# Designing a minibinder for an MSMEG_0570 family protein

The target is the bacterial MSMEG_0570 family nitrogen starvation response protein.

Target sequence: MPEIYFHVRWPDGVTQRCYSPSTVVEDYLVAGREYELTDFVERSRTALGIAGERVKEKFGFYCTGASDQLAQIERTAVVYAAADGAKVTVESLVNADGSRR

Starting binder sequence: SVERDFKRFLRRMAREHPEIFGDKYEEFAKLPAEEGAKAMYKRTHEFIAANGFTSEAKEAERQLSRFAAANLD

Co-folded model of the target and the binder:
């Protein structure tokens, strides 16, 4: 259940490399898919929440990397919140070594 | 063995992250791998509480998660 990265493209073309401590994010985000902004944020919140909780179950502390990544996503989403129909594209999911999933 | 792998990992982490683990090698090396990894994770969170989520702390947390995924259930 190794860490995974998901690369996203925000509505204006800005890209972001996002971290998850668990591959569970693959259950919620699909490479090559475009999502409505609020749907993307909700999926990310659910997936990173599960990933962070899994770390807490193993180690006793919630994963700081998971909460920090969700906070970054939420802050960035606020920038686009006024745009009706804003879309976020999940470009890829990759392993820590950069290989595609 | 997982115990040998843990001690190698701990030594590497003490070398790479001396501010976090430099003074913890002897203490954590006495622990079984699972307990040792938990102790290292706890130490990382103490470091974060004192110093913030620095790039060093972020890397240490990621390395610990990867070690656990590869070697512990």
């Amino acid at each position: 259940m190794p860490e995974i990265y998901f690369h996203v493209r925000w509505p204006d073309g800005v890209t972001q490399r996002c971290y998850s401590p668990s591959t569970v994010v693959e259950d919620y985000l699909v490479a090559g898919r475009e999502y409505e902004l609020t749907d993307f944020v909700e999926r990310s919140r659910t997936a990173l929440g599960i990933a962070g909780e899994r770390v807490k179950e193993k180690f006793g502390f919630y994963c700081t990397g998971a909460s920090d990544q969700l906070a970054q996503i939420e802050r960035t989403a606020v920038v686009y919140a006024a745009a009706d129909g804003a879309k976020v594209t999940v470009e890829s999911l990759v392993n820590a070594d950069g290989s595609r999933r | 063995s997982v115990e040998r792998d843990f001690k190698r990992f701990l030594r590497r982490m003490a070398r790479e992250h001396p501010e976090i683990f430099g003074d913890k090698y002897e203490e954590f090396a006495k622990l079984p791998a699972e307990e040792g990894a938990k102790a290292m994770y706890k130490r990382t969170h103490e470091f974060i509480a004192a110093n913030g989520f620095t790039s060093e702390a972020k890397e240490a947390e990621r390395q610990l998660s990867r070690f656990a995924a590869a070697n512990l259930d």

Every structure and every effect on binding described here is a computational prediction, not a measurement.

## Helix 3 and the target's phenylalanines

Problem. Briefly, what does His45Asn do to the starting binder's predicted binding?

Solution. It impairs it severely. The binder's His45 rests against target Phe61, and with asparagine there is no reliable bound pose. The small amide probably cannot replace a ring-to-ring contact. The starting design remains the parent, the best design so far, on which each mutant is built.

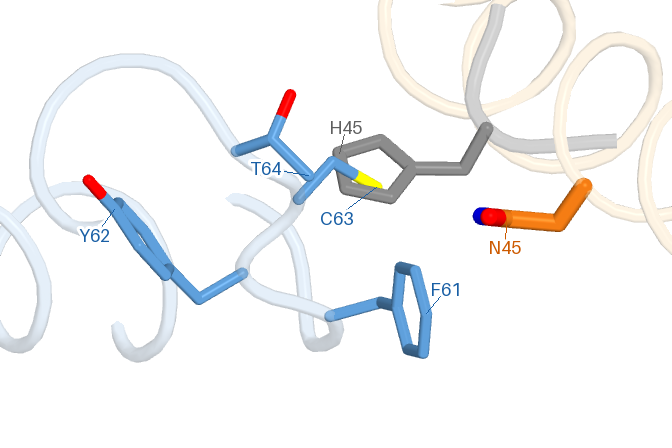
His45Asn near target Phe61 and Tyr62, with the old side chain gray, the new one orange and target residues blue. Dashes in these pictures mark polar contacts in a single prediction; some don't hold up in repeat predictions, and the text doesn't count them.

Problem. Is the Tyr41Phe mutant predicted to bind less well than the parent?

Solution. Yes, far less well. The binder's Tyr41 nestles against target Val55, Phe59 and Phe61. Phenylalanine keeps the ring, yet the mutant cannot be placed with confidence. The hydroxyl appears to matter, though the parent's contacts do not show why.

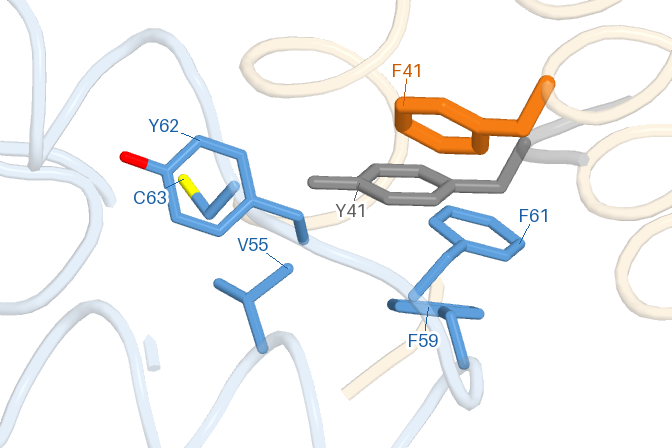
Tyr41Phe beside target Val55, Phe59 and Phe61.

Problem. Does Tyr41Arg make a better binder in the prediction?

Solution. No, a much worse one, with an uncertain pose. Arginine brings a flexible, charged chain to the target's hydrophobic patch, which probably offers little to compensate for burying it.

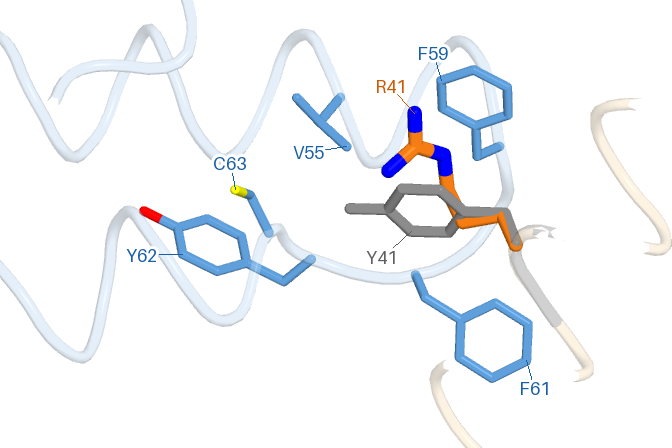
Tyr41Arg laid onto the parent's pose, with target Val55, Phe59 and Phe61.

Problem. A colleague expects Tyr25Leu/His45Gln to bind more poorly than the parent. Does the prediction agree?

Solution. Yes, modelled binding is weaker. Binder position 25, in helix 2, has no consistent target contact before or after. Gln45 still meets target Phe61 and adds a hydrogen bond to target Thr64, but the binder's Glu61 loses its packing against target Cys63. An added hydrogen bond does not guarantee a gain.

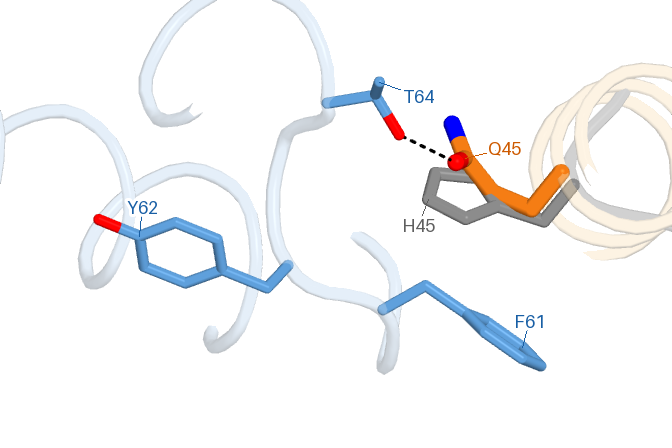
His45Gln with target Phe61, Tyr62 and Thr64.

## Helix 4 and the preceding loop

Problem. In short, how does Leu64Thr affect predicted binding?

Solution. It weakens it greatly, leaving no dependable pose. The binder's Leu64 makes no lasting contact with the target, so contacts do not explain this. A small polar residue with a low preference for helices may unsettle helix 4.

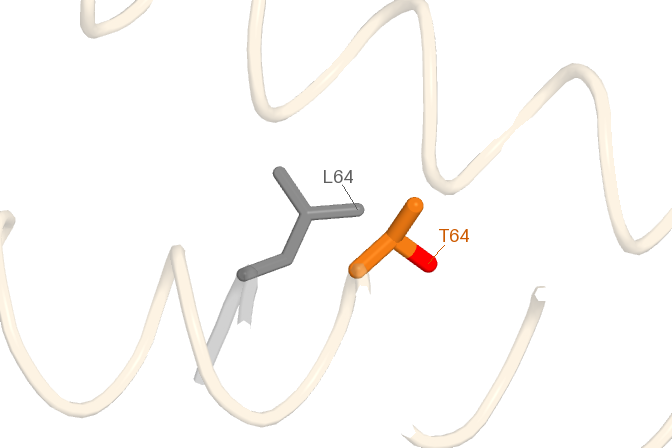
Leu64Thr, with no target residue close enough to be drawn.

Problem. Is the Leu64Ile mutant expected to bind less well than the parent?

Solution. No, it is predicted to bind better, and it becomes the parent. The binder's Ile64 grazes target Phe59, which leucine did not steadily reach. Isoleucine and threonine both branch next to the backbone, so branching alone is not the benefit; a hydrophobic side chain of this shape seems to be.

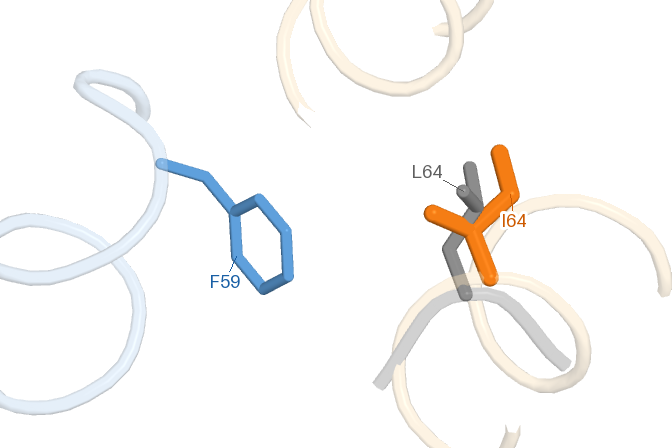
Leu64Ile beside target Phe59.

Problem. Does Phe53Thr/Arg62Leu improve the binder's computed affinity?

Solution. No, it lowers it. The binder's loop residue Phe53 covers target Thr64, Gly65 and Asp68, whereas threonine reaches only Thr64. Binder Leu62 keeps arginine's contact with target Tyr19, adds target Glu3 and removes a positive charge near target Arg17. Elsewhere, binder Lys58 gains a salt bridge to target Asp68, while binder Lys38 and Ala69 lose target Phe59 and Pro2, respectively. Lost packing may outweigh the gains, but the two edits cannot be judged separately.

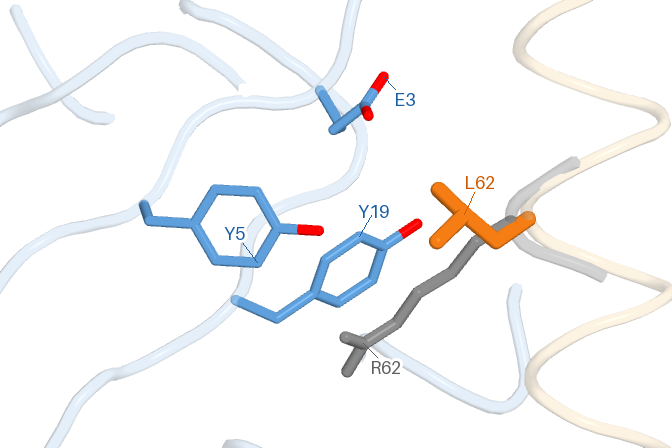
Arg62Leu with target Glu3, Tyr5 and Tyr19.

## The hydrophobic patch and the adjoining backbone

Problem. Is it true, as a colleague thinks, that Tyr41Leu has poorer predicted binding than the parent?

Solution. Yes, far poorer, and no convincing complex forms. Leucine is hydrophobic but lacks tyrosine's reach, flat ring and hydroxyl. Hydrophobicity alone seems insufficient against target Val55, Phe59 and Phe61.

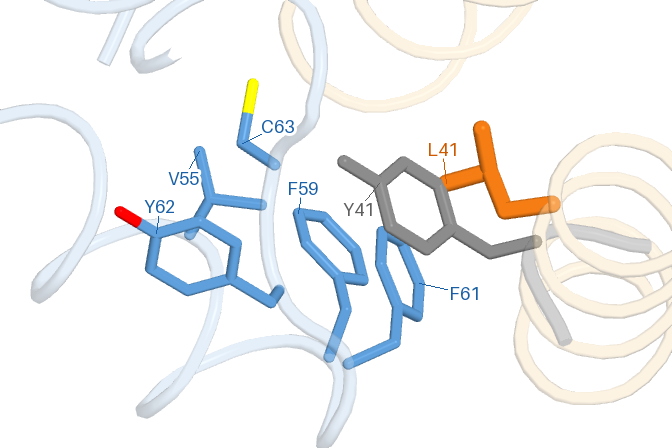
Tyr41Leu facing target Val55, Phe59 and Phe61.

Problem. Briefly, what is the predicted effect of Tyr41Met/Glu61Asp on binding?

Solution. A large loss, with no settled pose. The parent's Glu61 lies against target Cys63 and Thr64, hydrogen bonding to the Thr64 side chain and the backbone of Thr64 and Gly65. Aspartate may be too short for those bonds, though losing the binder's Tyr41 could suffice to explain the result.

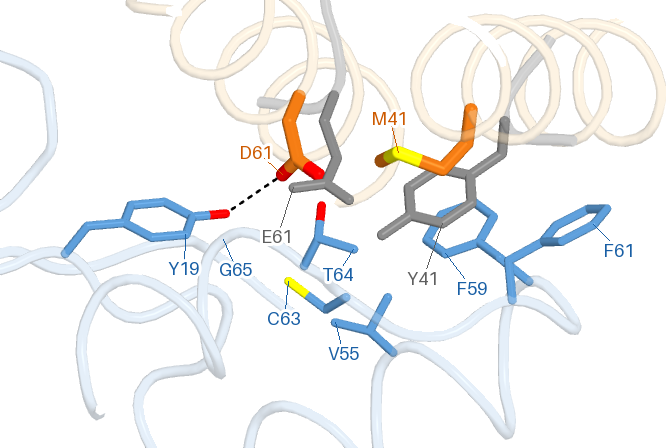
Tyr41Met/Glu61Asp with target Phe59, Phe61, Thr64 and Gly65.

Problem. Does the Lys38Leu/Glu61Phe mutant bind less well than the parent in the model?

Solution. Yes, much less well, and its placement is doubtful. The parent's Lys38 leans on target Phe59, a contact leucine may not reproduce. Phenylalanine cannot make glutamate's hydrogen bonds to the target backbone. Either change could be responsible.

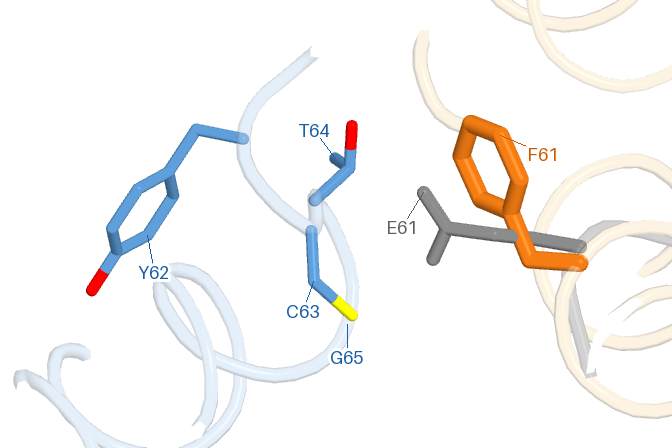
Glu61Phe laid onto the parent's pose, near target Cys63, Thr64 and Gly65.

Problem. Is Tyr41Ile/Lys42Arg predicted to make a better binder?

Solution. No, a far worse one, without a trustworthy pose. Both original binder residues touch target Phe61. Arginine preserves lysine's charge, so the missing tyrosine is the likelier cause, given the earlier single edits at position 41.

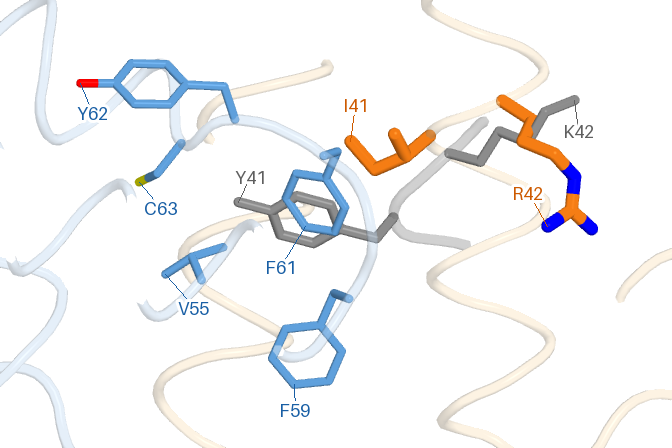
Tyr41Ile/Lys42Arg beside target Val55, Phe59 and Phe61.

## Around the target's Thr64 and its charged residues

Problem. A colleague suspects that Lys58Ala in the binder weakens binding. Is that the prediction?

Solution. Yes, by a wide margin. The binder's Lys58 only brushes target Asp68, and alanine has no regular target contact. Binder Asp73 gains a salt bridge with the target's own Lys58, and binder Arg62 is no longer close to target Arg17. These changes look favorable, so the contacts leave the large loss unexplained.

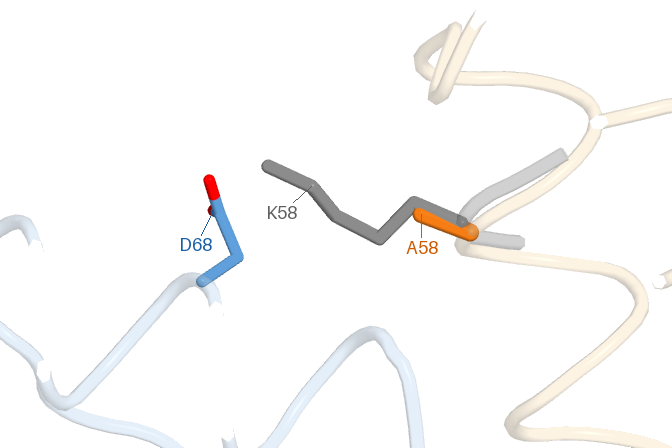
The binder's Lys58Ala near target Asp68.

Problem. In brief, what does His45Gln alone do to modelled binding?

Solution. It impairs it sharply, and the pose becomes unreliable. Again an amide seems a poor substitute for the ring against target Phe61. Tyr25Leu/His45Gln kept a pose, but that mutant differs at binder positions 25 and 64, so the contrast cannot be assigned to either.

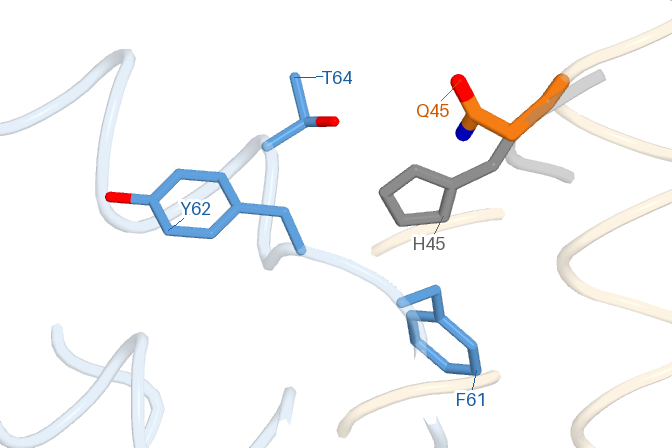
His45Gln beside target Phe61, Tyr62 and Thr64.

Problem. Is the Ile48Ser/Arg66Asn mutant computed to bind less well than the parent?

Solution. Yes, far less well, with no clear bound arrangement. The parent's Ile48 presses on target Thr64, and its Arg66 forms a salt bridge with target Glu3. Serine gives up hydrophobic bulk and asparagine gives up the charge, and either loss may contribute.

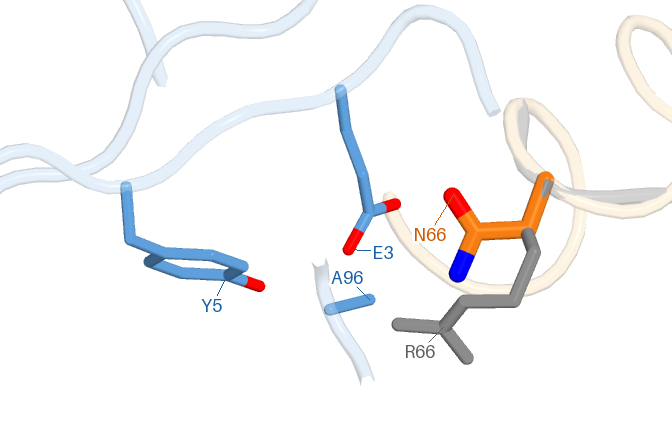
Arg66Asn laid onto the parent's pose, with target Glu3, Tyr5 and Ala96.

Problem. Does Phe53Asp/Arg62Ile give a stronger predicted binder?

Solution. No, a much weaker one that cannot be positioned reliably. Aspartate removes the binder loop's aromatic ring and would put a negative charge near target Asp68. Isoleucine should ease repulsion from target Arg17, but any such benefit fails to rescue the pair.

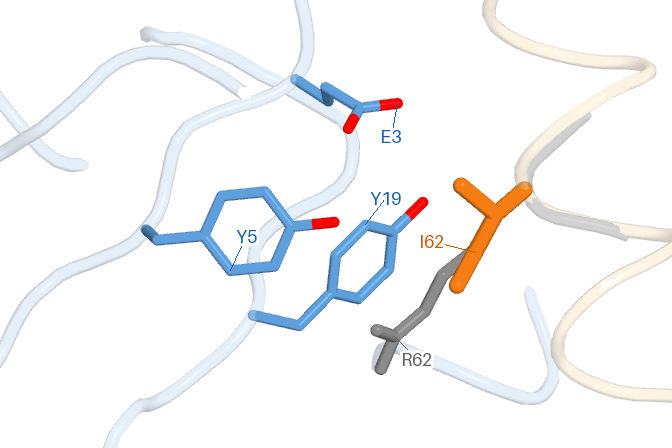
Arg62Ile laid onto the parent's pose, with target Glu3, Tyr5 and Tyr19.

## Along the binding face of helix 4

Problem. A colleague thinks Ala68Gly binds more poorly than the parent. Does the model support that?

Solution. No, it predicts stronger binding, and this mutant becomes the parent, retaining Ile64. The binder's Ala68 sits against target Phe59, whereas glycine only skims target Lys58 and Phe59. Glycine usually destabilizes helices, and the contacts offer no clear explanation. Removing the methyl group may let the surfaces settle together.

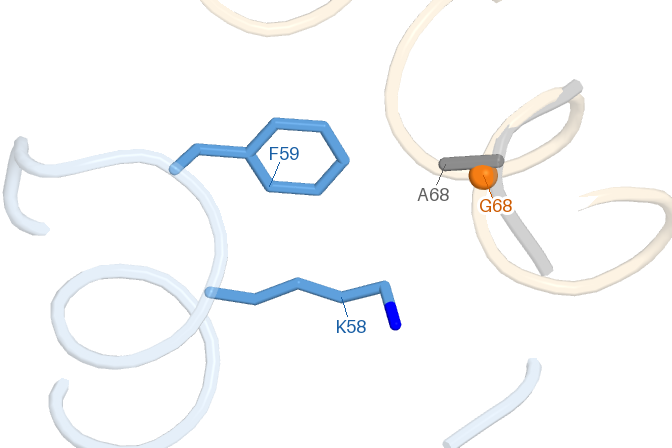
Ala68Gly beside target Lys58 and Phe59.

Problem. Briefly, how does Lys42Ile/Glu61Tyr change expected binding?

Solution. It reduces it drastically, and no credible pose remains. Isoleucine may lose lysine's contact with target Phe61. Tyrosine is probably too bulky to reproduce glutamate's hydrogen bonds with target Thr64 and Gly65, though the pair does not isolate that effect.

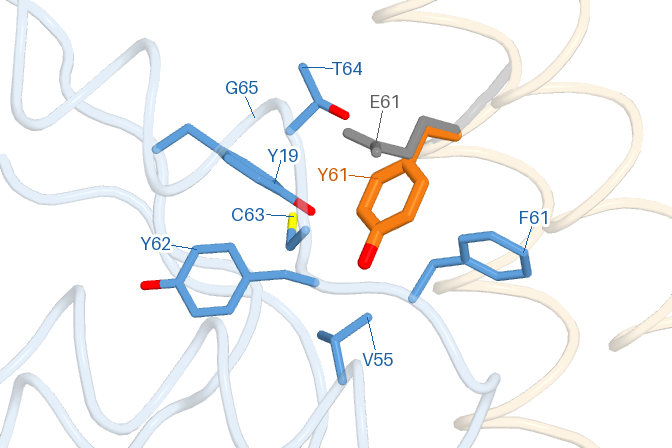
Glu61Tyr laid onto the parent's pose, near target Cys63, Thr64 and Gly65.

Problem. Is the Ser65Ile/Asp73Glu mutant predicted to bind less well than the parent?

Solution. No, its predicted binding is better, and both edits join the parent. The binder's Ser65 lightly touches target Pro21 and Phe59, while isoleucine packs against target Pro21 and Val55. Binder position 73 only just reaches target Lys58 before and after. Binder Glu61 loses its hydrogen bond to the target's Thr64 side chain but keeps those to the backbone. The added hydrophobic packing is a plausible cause, although neither edit is tested alone.

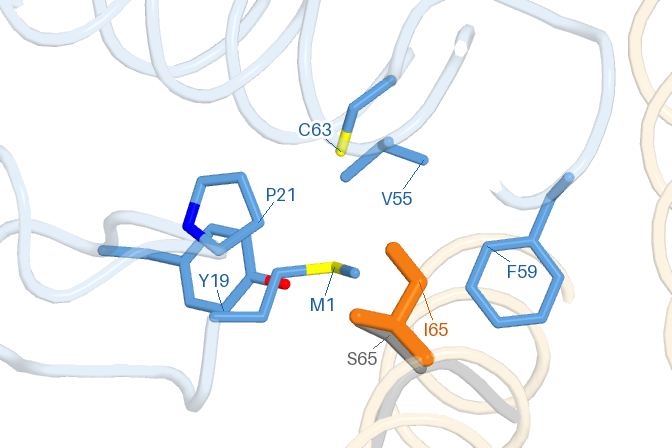
Ser65Ile with target Pro21, Val55 and Phe59.

Problem. Does Glu61Asn make this a better binder in the model?

Solution. No, a worse one. The shorter, neutral asparagine keeps none of glutamate's steady contacts with target Cys63, Thr64 and Gly65, probably for lack of reach or charge. Binder Tyr41 gains a hydrogen bond to the backbone of target Phe61, but binder His45 loses one to the backbone of target Tyr62, and binder Ile65 loses its packing against target Pro21.

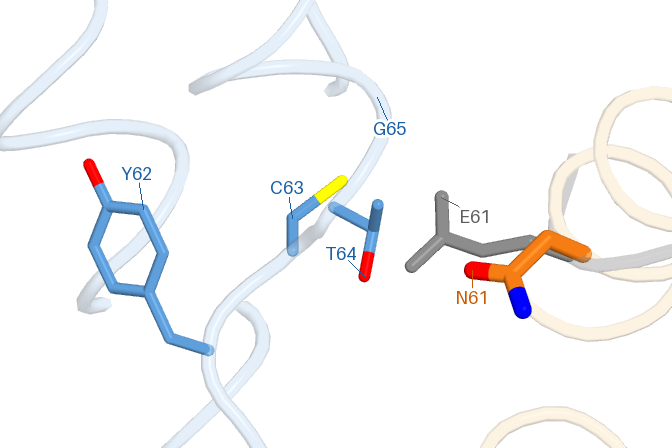
Glu61Asn near target Cys63, Thr64 and Gly65.

## The whole interface

The best design carries Leu64Ile/Ser65Ile/Ala68Gly/Asp73Glu. It has a confidently modelled interface and is predicted to bind far better than the starting binder.

Final sequence: SVERDFKRFLRRMAREHPEIFGDKYEEFAKLPAEEGAKAMYKRTHEFIAANGFTSEAKEAERQIIRFGAANLE

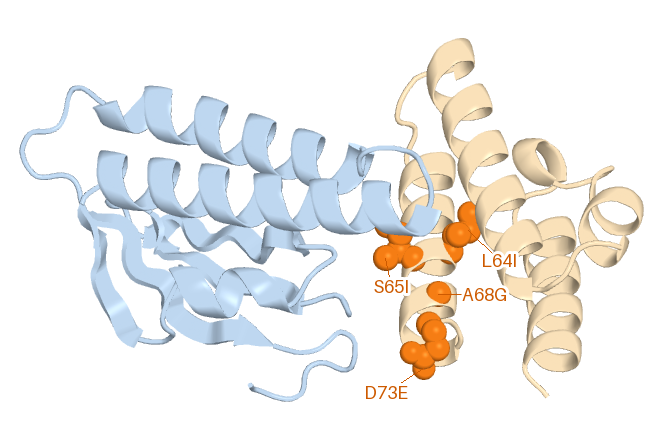
The final complex, with the target pale blue, the binder pale orange and side chains that differ from the start as orange spheres.

The predictions favor a binder that covers the target's Val55, Phe59 and Phe61. On helix 3, that means tyrosine at 41, where even phenylalanine fares badly, and histidine at 45 in preference to an amide, with Lys42 alongside. On helix 4, they favor glutamate at 61, which hydrogen bonds to the backbone of target Thr64 and Gly65.

Further along that helix, they favor isoleucine at 64 against target Phe59 and glycine at 68. Isoleucine at 65, against target Pro21 and Val55, is favored together with glutamate at 73. The binder's hydrophobic Ile48 and Phe53 around target Thr64, and its Arg66 opposite target Glu3, appear worth keeping, although the evidence comes only from paired edits.

The predictions argue against replacing the binder's Tyr41, His45 or Glu61, putting threonine at 64, or trimming its Lys58 to alanine. Positions 58 and 64 show that a binder residue can matter even when it has little contact with the target.